Swapping side chains on a nanobody against UDP-N-acetylglucosamine kinase

The target is UDP-N-acetylglucosamine kinase from Eubacteriales: MTKRLITIVGANGVGKTTTSNSLLQMLPNSAYVDADWCRAINPFQFTEATKKTVTDNIFCLFKNYLSCDDIETVIFPYGFHGERKPIYDEVIRRLRDEGIVFAEHIVILKCEYEENKKRSIKDNRDNERIERGMKNTFNFYDELEYPTIDTTFMSPGQVSQKIIELFFR

The starting nanobody, numbered sequentially along its chain, is: EVQLVESGGGLVQAGGSLRLSCAASGFTVSDSYMYWYRQAPGKQRVVVASILSSGIILYSNSVKGRFTISRDNAKNTVYLQMNSLKPEDTAVYYCARPDLSEGSDIWHWGQGTQVTVSS

Backbone model:
Amino acid sequence: MTKRLITIVGANGVGKTTTSNSLLQMLPNSAYVDADWCRAINPFQFTEATKKTVTDNIFCLFKNYLSCDDIETVIFPYGFHGERKPIYDEVIRRLRDEGIVFAEHIVILKCEYEENKKRSIKDNRDNERIERGMKNTFNFYDELEYPTIDTTFMSPGQVSQKIIELFFR
Amino acid sequence: EVQLVESGGGLVQAGGSLRLSCAASGFTVSDSYMYWYRQAPGKQRVVVASILSSGIILYSNSVKGRFTISRDNAKNTVYLQMNSLKPEDTAVYYCARPDLSEGSDIWHWGQGTQVTVSS
């Protein structure tokens, strides 16, 4: 059977982490890789050394899980904006170079701009900086051609249900 | 009121079979995601099998090929046919349903039925 890597992407605040936790609970034979734990470094900066380290951490976790006979699906909440996409691309390249066979599934989570803004403002008092960052990130994901789920009026469980139906037909 | 009532557990020799039933009330089984979980002594509760409202069926690798989940919509009941049973299948088996409405991820659980597989 072909194993699956499900990469869940989108702007901050769209529900990537909560959806991933719900999906982990709902999918038998699944594992969850937390990118935040792979880069929990003080101080955190994307230098050449830390980029290599974060790439190595994610790669090792993906390889370990995708090589485990009892694990069929790896769940990865991540972002493709900024410095993040090249790290992900390198991890995928290294997995393929080592002959690890898996289906790569990418889904974008998005929510209405006004709802995403409301969530972000509630957590941060710099509204102008938040709006500029959100607008740029929102536009970035709108240009990608992956399957997209609008989370505005959906619970994490409902979003997880949609992801299962997308990739497990 | 949502209720899930499991039955069909018991003591069986290794290699034997059992069929578990989960009678549901307060909701329609065919409109729901229905799960079987199990909890072995001293261990956490883990998913065994699921049947989604769409008809998609998922199994844990530990039971794939040996267990079969099914539903009878006229009886509003979910079944777990357990064949080629092993001692490691000894657990309390729970029927479960996620209530995914209105942004709540509340799960409803039955009381469980004991399955004991002797070597």

All structures and outcomes here come from computational prediction of the interface, not from measurement.

What happens when Y33K puts a lysine in place of a CDR1 tyrosine?

Prediction: The variant ranks lower, and the starting design remains the incumbent, the best so far. The binder's Tyr33 rests against the target's Gln161 and hydrogen-bonds to it and to Glu165. Lysine might seem a natural partner for that glutamate, but the variant cannot be placed reliably. A flexible, charged chain is probably a poor substitute for a ring on this helix.

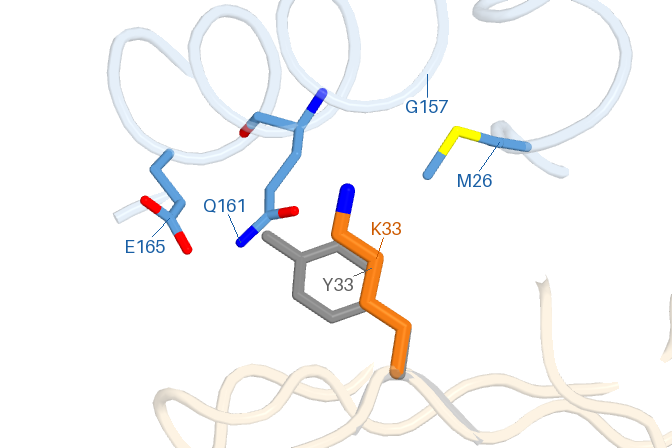
Y33K laid onto the earlier design's pose, with the old side chain gray, the new one orange, and target Met26, Gly157, Gln161 and Glu165 blue. Each close-up shows one of several predicted models, with close polar atoms joined by dashes; the discussion ignores those that don't recur across predictions.

What comes of Y59W in CDR2 together with E102T and S104H in CDR3?

Prediction: This step is a predicted gain, and all three swaps enter the incumbent. Binder residue 59 hydrogen-bonds to the target's Asn29 through its backbone, with either side chain. Positions 102 and 104 give up faint contacts with target Gln158 and Ser155. Elsewhere, the binder's Tyr33 reaches target Ile164 as Leu52 eases away from it, and framework Asn61 trades a backbone bond to Asn29 for a bond to target Asp70. These shifts single out no swap as the cause.

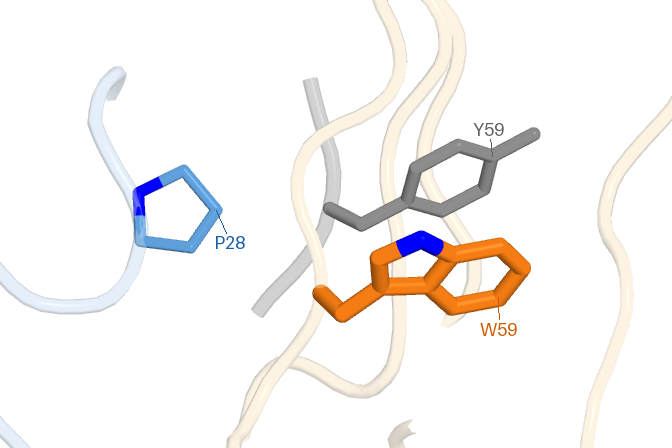
Y59W, shown with target Pro28.

How does the design fare with Y35V, I56W and L100T, one swap in each CDR?

Prediction: Predicted affinity is far lower, so none is kept. In the incumbent, Tyr35 and Leu100 both lie against the target's Met26, Tyr35 also bonds to its backbone, and Ile56 meets target Arg169. The variant has no trustworthy pose. Shrinking two side chains around Met26 may uncover that greasy residue, though the bulky tryptophan could also be responsible.

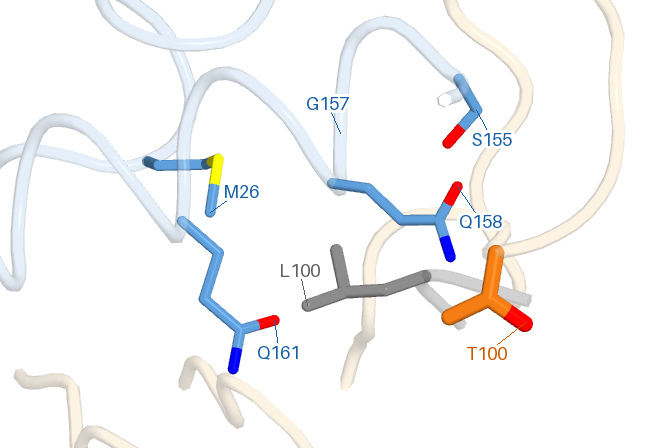
L100T among target Met26, Ser155, Gly157, Gln158 and Gln161.

What if CDR2 takes L52V and W59F while CDR3 takes W107Q?

Prediction: The combination is expected to hurt badly, and the incumbent stands. Beforehand, the binder's Leu52 only grazes target Ile164, Trp59 binds through its backbone, and Trp107 leans on target Gln25. No dependable pose emerges afterward. Losing the broad ring at 107 is a plausible cause, but this step does not isolate it.

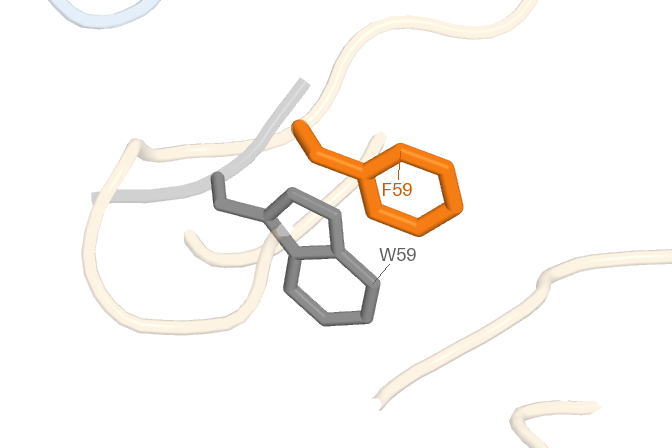
W59F, with no target residue close enough to be drawn.

Where do I56E in CDR2 and S101K and G103S in CDR3 leave the design?

Prediction: It ranks far lower, and the swaps are dropped. The incumbent's Ile56 sits against target Arg169, while Ser101 and Gly103 merely brush target Gln158 and Ser155. Glutamate could in principle pair with the arginine, but the modelled complex is too uncertain to show a salt bridge or to explain the loss.

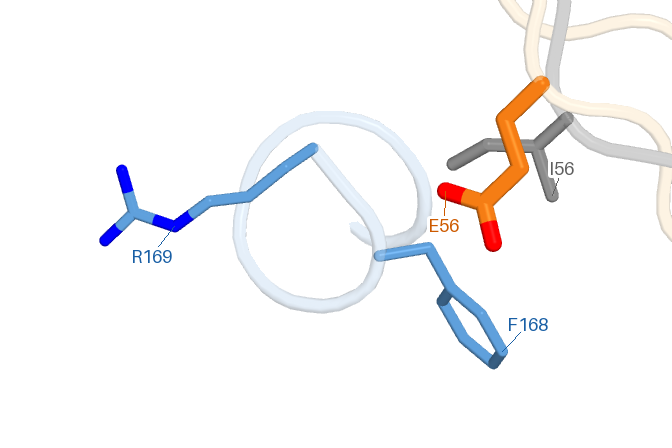
I56E beside target Phe168 and Arg169.

What does L100F, in CDR3, do by itself?

Prediction: It is predicted to stabilize the complex, and Phe100 joins the incumbent. Like leucine, it nestles against the target's Met26, Gly157 and Gln161. Its backbone hydrogen bond moves from target Ser155 to Gln158, and the binder's Asn61 gains a bond to target Asn29. A flat ring may better cover the methionine and the surface left open by glycine's lack of a side chain.

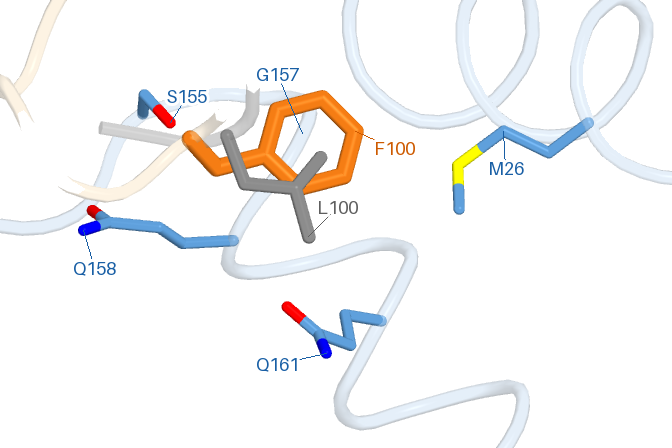
L100F with target Met26, Ser155, Gly157, Gln158 and Gln161.

How does Y33K behave alongside the CDR2 swaps I56D and W59F?

Prediction: The result is a large predicted loss, leaving the incumbent unchanged. There, Tyr33 covers target Met26, Gln161 and Ile164, Ile56 contacts target Phe168 and Arg169, and Trp59 keeps its backbone bond. The variant finds no convincing placement. Putting charges against these partly nonpolar patches is likely costly, because burial strips them of water.

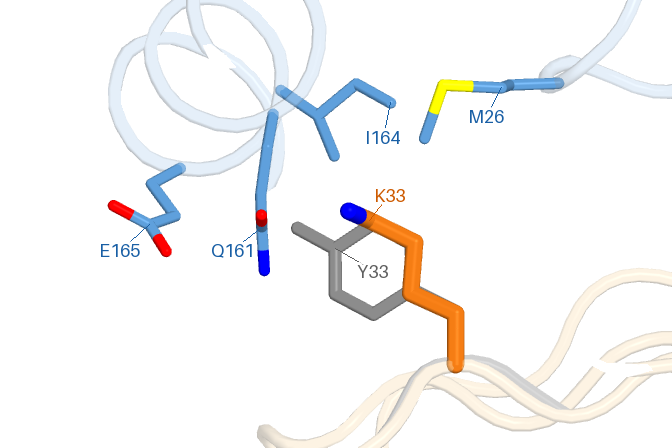
Y33K laid onto the earlier design's pose, near target Met26, Gln161, Ile164 and Glu165.

What follows when L52F alone brings a ring into CDR2?

Prediction: The variant ranks far lower and is set aside. Phe52 presses on the target's Ile164, which leucine hardly reached, and the binder's Tyr33 and Ile56 pick up contacts with target Glu165. However, Tyr33 leaves target Met26, Tyr35 loses its bond to the Met26 backbone, and Asn61 loses its bond to target Asp70. Among these particular neighbors, the ring seems to win its contact at the expense of others.

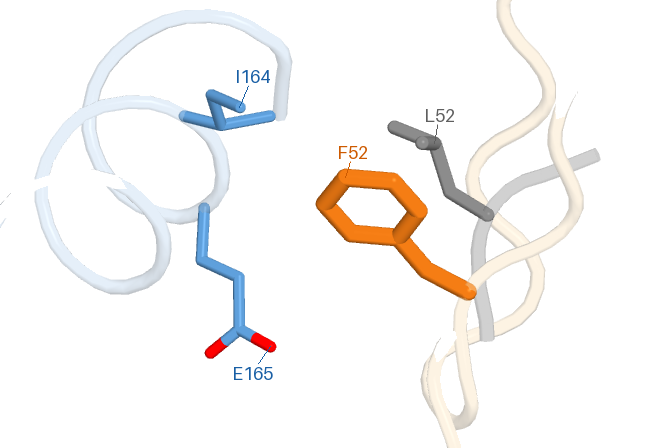
L52F next to target Ile164 and Glu165.

What is the effect of L58W in CDR2 with G103W and D105F in CDR3?

Prediction: Together they are predicted to destabilize the complex greatly, and none carries forward. Trp103 now spreads over target Arg119, Ser155 and Pro156, and Phe105 over target Ser22, Gln25, Met26 and Gly157. Yet Asp105's hydrogen bonds to Ser155 and the Gly157 backbone vanish. Trp58 keeps leucine's contact with target Pro28 but loses Phe168. The added nonpolar surface apparently cannot repay what is given up.

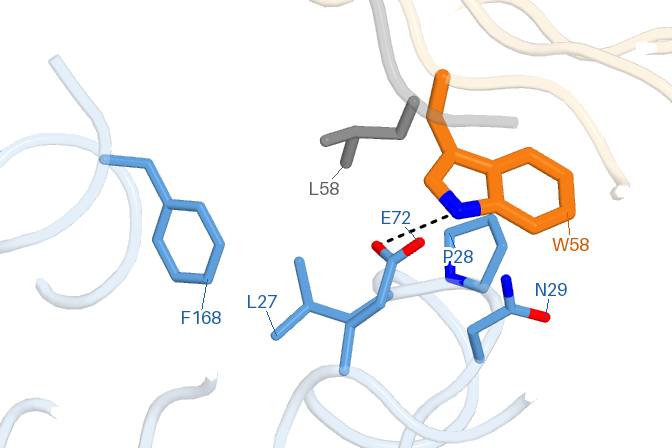
L58W with target Leu27, Pro28, Asn29, Glu72 and Phe168.

What happens when Y35F removes a hydroxyl from CDR1?

Prediction: Predicted affinity is lower, so Tyr35 stays. Phenylalanine still lies against the target's Met26 but cannot hydrogen-bond to its backbone. The binder's Asn61 and Phe100 also lose hydrogen bonds, although Leu52 and Ile56 gain packing. The hydroxyl probably helps hold the nanobody in register.

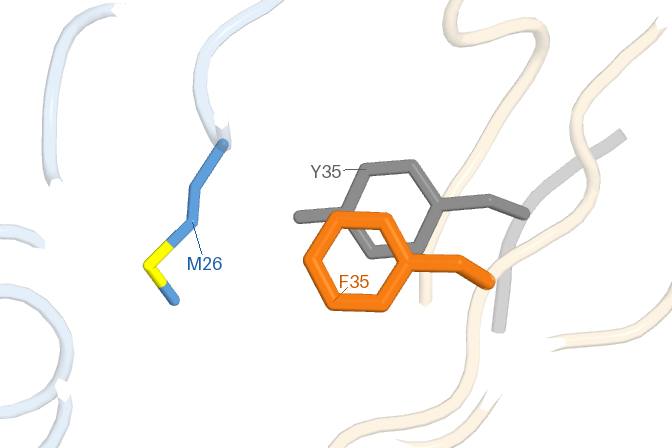
Y35F beside target Met26.

How do L52F and L58F in CDR2 fare with T102E in CDR3?

Prediction: This variant ranks higher and becomes the incumbent. Phe58 keeps leucine's contacts with target Pro28 and Phe168 and adds Leu27, while Phe52 meets both Leu27 and target Ile164. Glu102, the starting residue restored, makes no lasting contact. Since L52F alone was a large predicted loss, its effect depends on its companions. The two rings may fit as a pair around Leu27, though a contribution from Glu102 cannot be excluded.

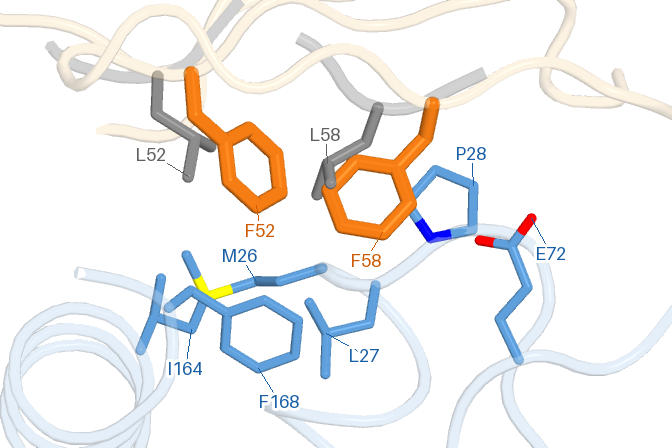
L58F and L52F with target Met26, Leu27, Pro28, Glu72, Ile164 and Phe168.

What does W107Q, in CDR3, do on its own?

Prediction: It is expected to hurt severely, and the incumbent keeps Trp107. The tryptophan lies against Gln25 on a target helix, and with glutamine there the complex cannot be modelled with confidence. This step isolates the swap, and suggests that the broad indole provides support, to the interface or to CDR3 itself, that a slim polar chain cannot.

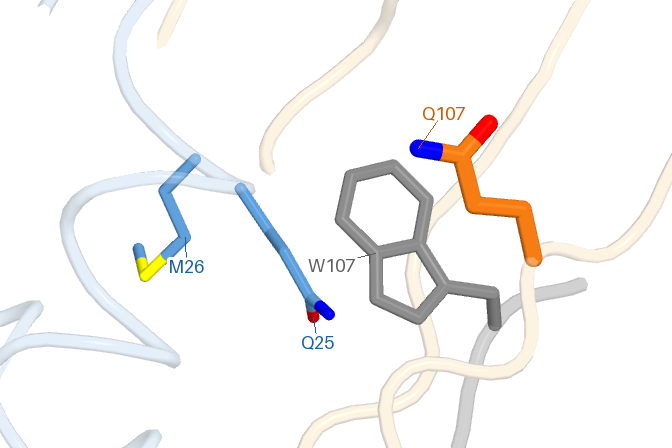
W107Q near target Gln25 and Met26.

What about Y33N, W59Y and H104T, spread across the three CDRs?

Prediction: A large predicted loss follows, and the incumbent holds. Asn33 hydrogen-bonds to target Gln161 but lacks tyrosine's packing on Met26, Gln161 and Ile164. Residue 59 keeps its backbone bond, and 104 still has no stable partner. The binder's Phe52 also slips from target Leu27 to Met26. The missing ring at 33 is the likeliest cause, although the other swaps may share in it.

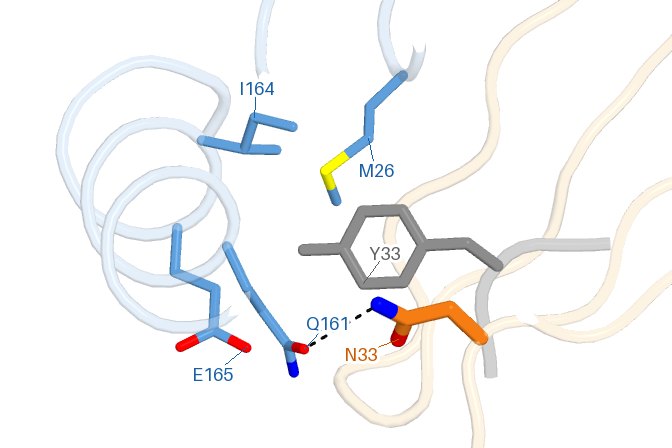
Y33N with target Met26, Gln161, Ile164 and Glu165.

Where does the design land with F58L and W59H in CDR2 and W107Y in CDR3?

Prediction: It ranks far lower, so these swaps are discarded. Leu58 still touches target Pro28 and Phe168, but neither it nor the binder's Phe52 reaches Leu27. His59 preserves the backbone bond to target Asn29. Tyr107 loses tryptophan's hold on target Gln25 and only skims Met26. Thinner packing at either site could account for the drop.

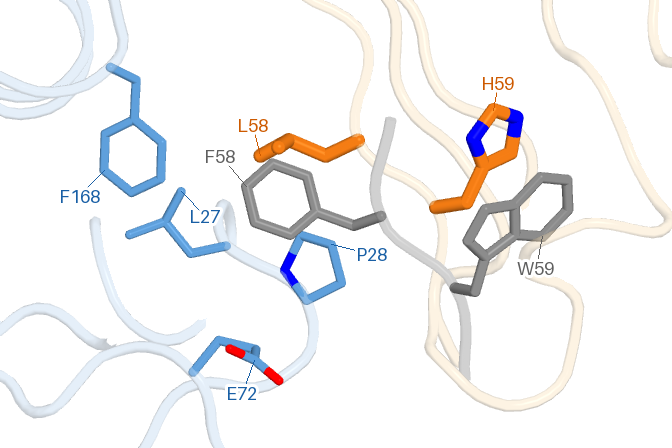
F58L and W59H with target Leu27, Pro28, Glu72 and Phe168.

What happens when F100L returns leucine to CDR3?

Prediction: Predicted affinity is lower, and Phe100 is retained. Leucine keeps the contacts with target Met26 and Gly157 and even adds Gln161, while its backbone bond shifts from target Gln158 to Ser155. The contacts alone do not explain the loss, but phenylalanine now outranks leucine here in two backgrounds.

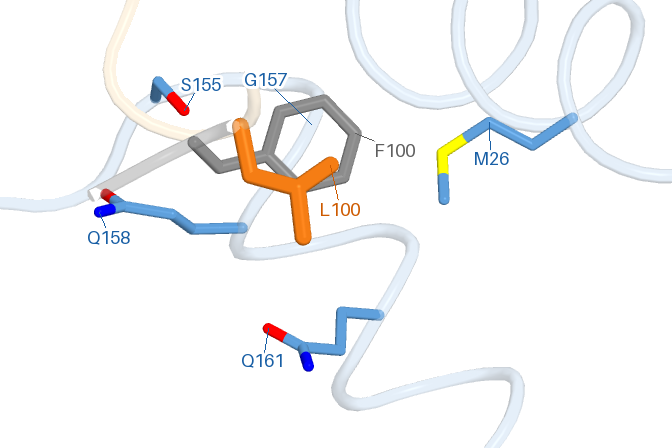
F100L among target Met26, Ser155, Gly157, Gln158 and Gln161.

The best design overall carries L52F, L58F, Y59W, L100F and S104H. It ranks far higher than the start, and its interface is predicted with moderate confidence. Its sequence is: EVQLVESGGGLVQAGGSLRLSCAASGFTVSDSYMYWYRQAPGKQRVVVASIFSSGIIFWSNSVKGRFTISRDNAKNTVYLQMNSLKPEDTAVYYCARPDFSEGHDIWHWGQGTQVTVSS

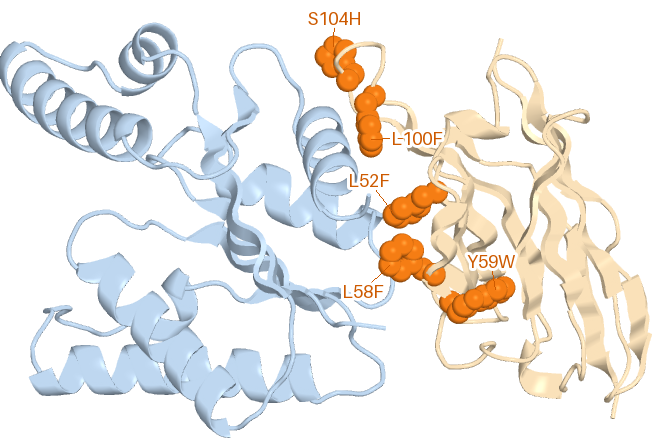
The whole final complex, with the target pale blue, the binder pale orange, and side chains that differ from the start as orange spheres.

The predictions favor a binder that lays aromatic rings over the target's Met26, Leu27, Pro28, Ile164 and Phe168. On the binder, that means tyrosine at 33 for packing, tyrosine at 35 with its hydroxyl reaching the Met26 backbone, phenylalanine at 100, and phenylalanines at 52 and 58 together. Tryptophan at 107 covers target Gln25, and the nonpolar Val47 and Ile56 meet Pro28 and Phe168. Hydrogen bonds border this patch, from the binder's Asp105 to target Ser155 and Gly157, from Asn61 to target Asp70, and from the backbone of residue 59 to target Asn29.

The predictions disfavor lysine at 33, phenylalanine at 35, glutamine at 107, and Phe52 introduced alone. Combinations that put a negative charge at 56, shrink the side chains around Met26, or add bulky rings at the cost of Asp105 also rank far lower, though no single swap can be blamed in those cases.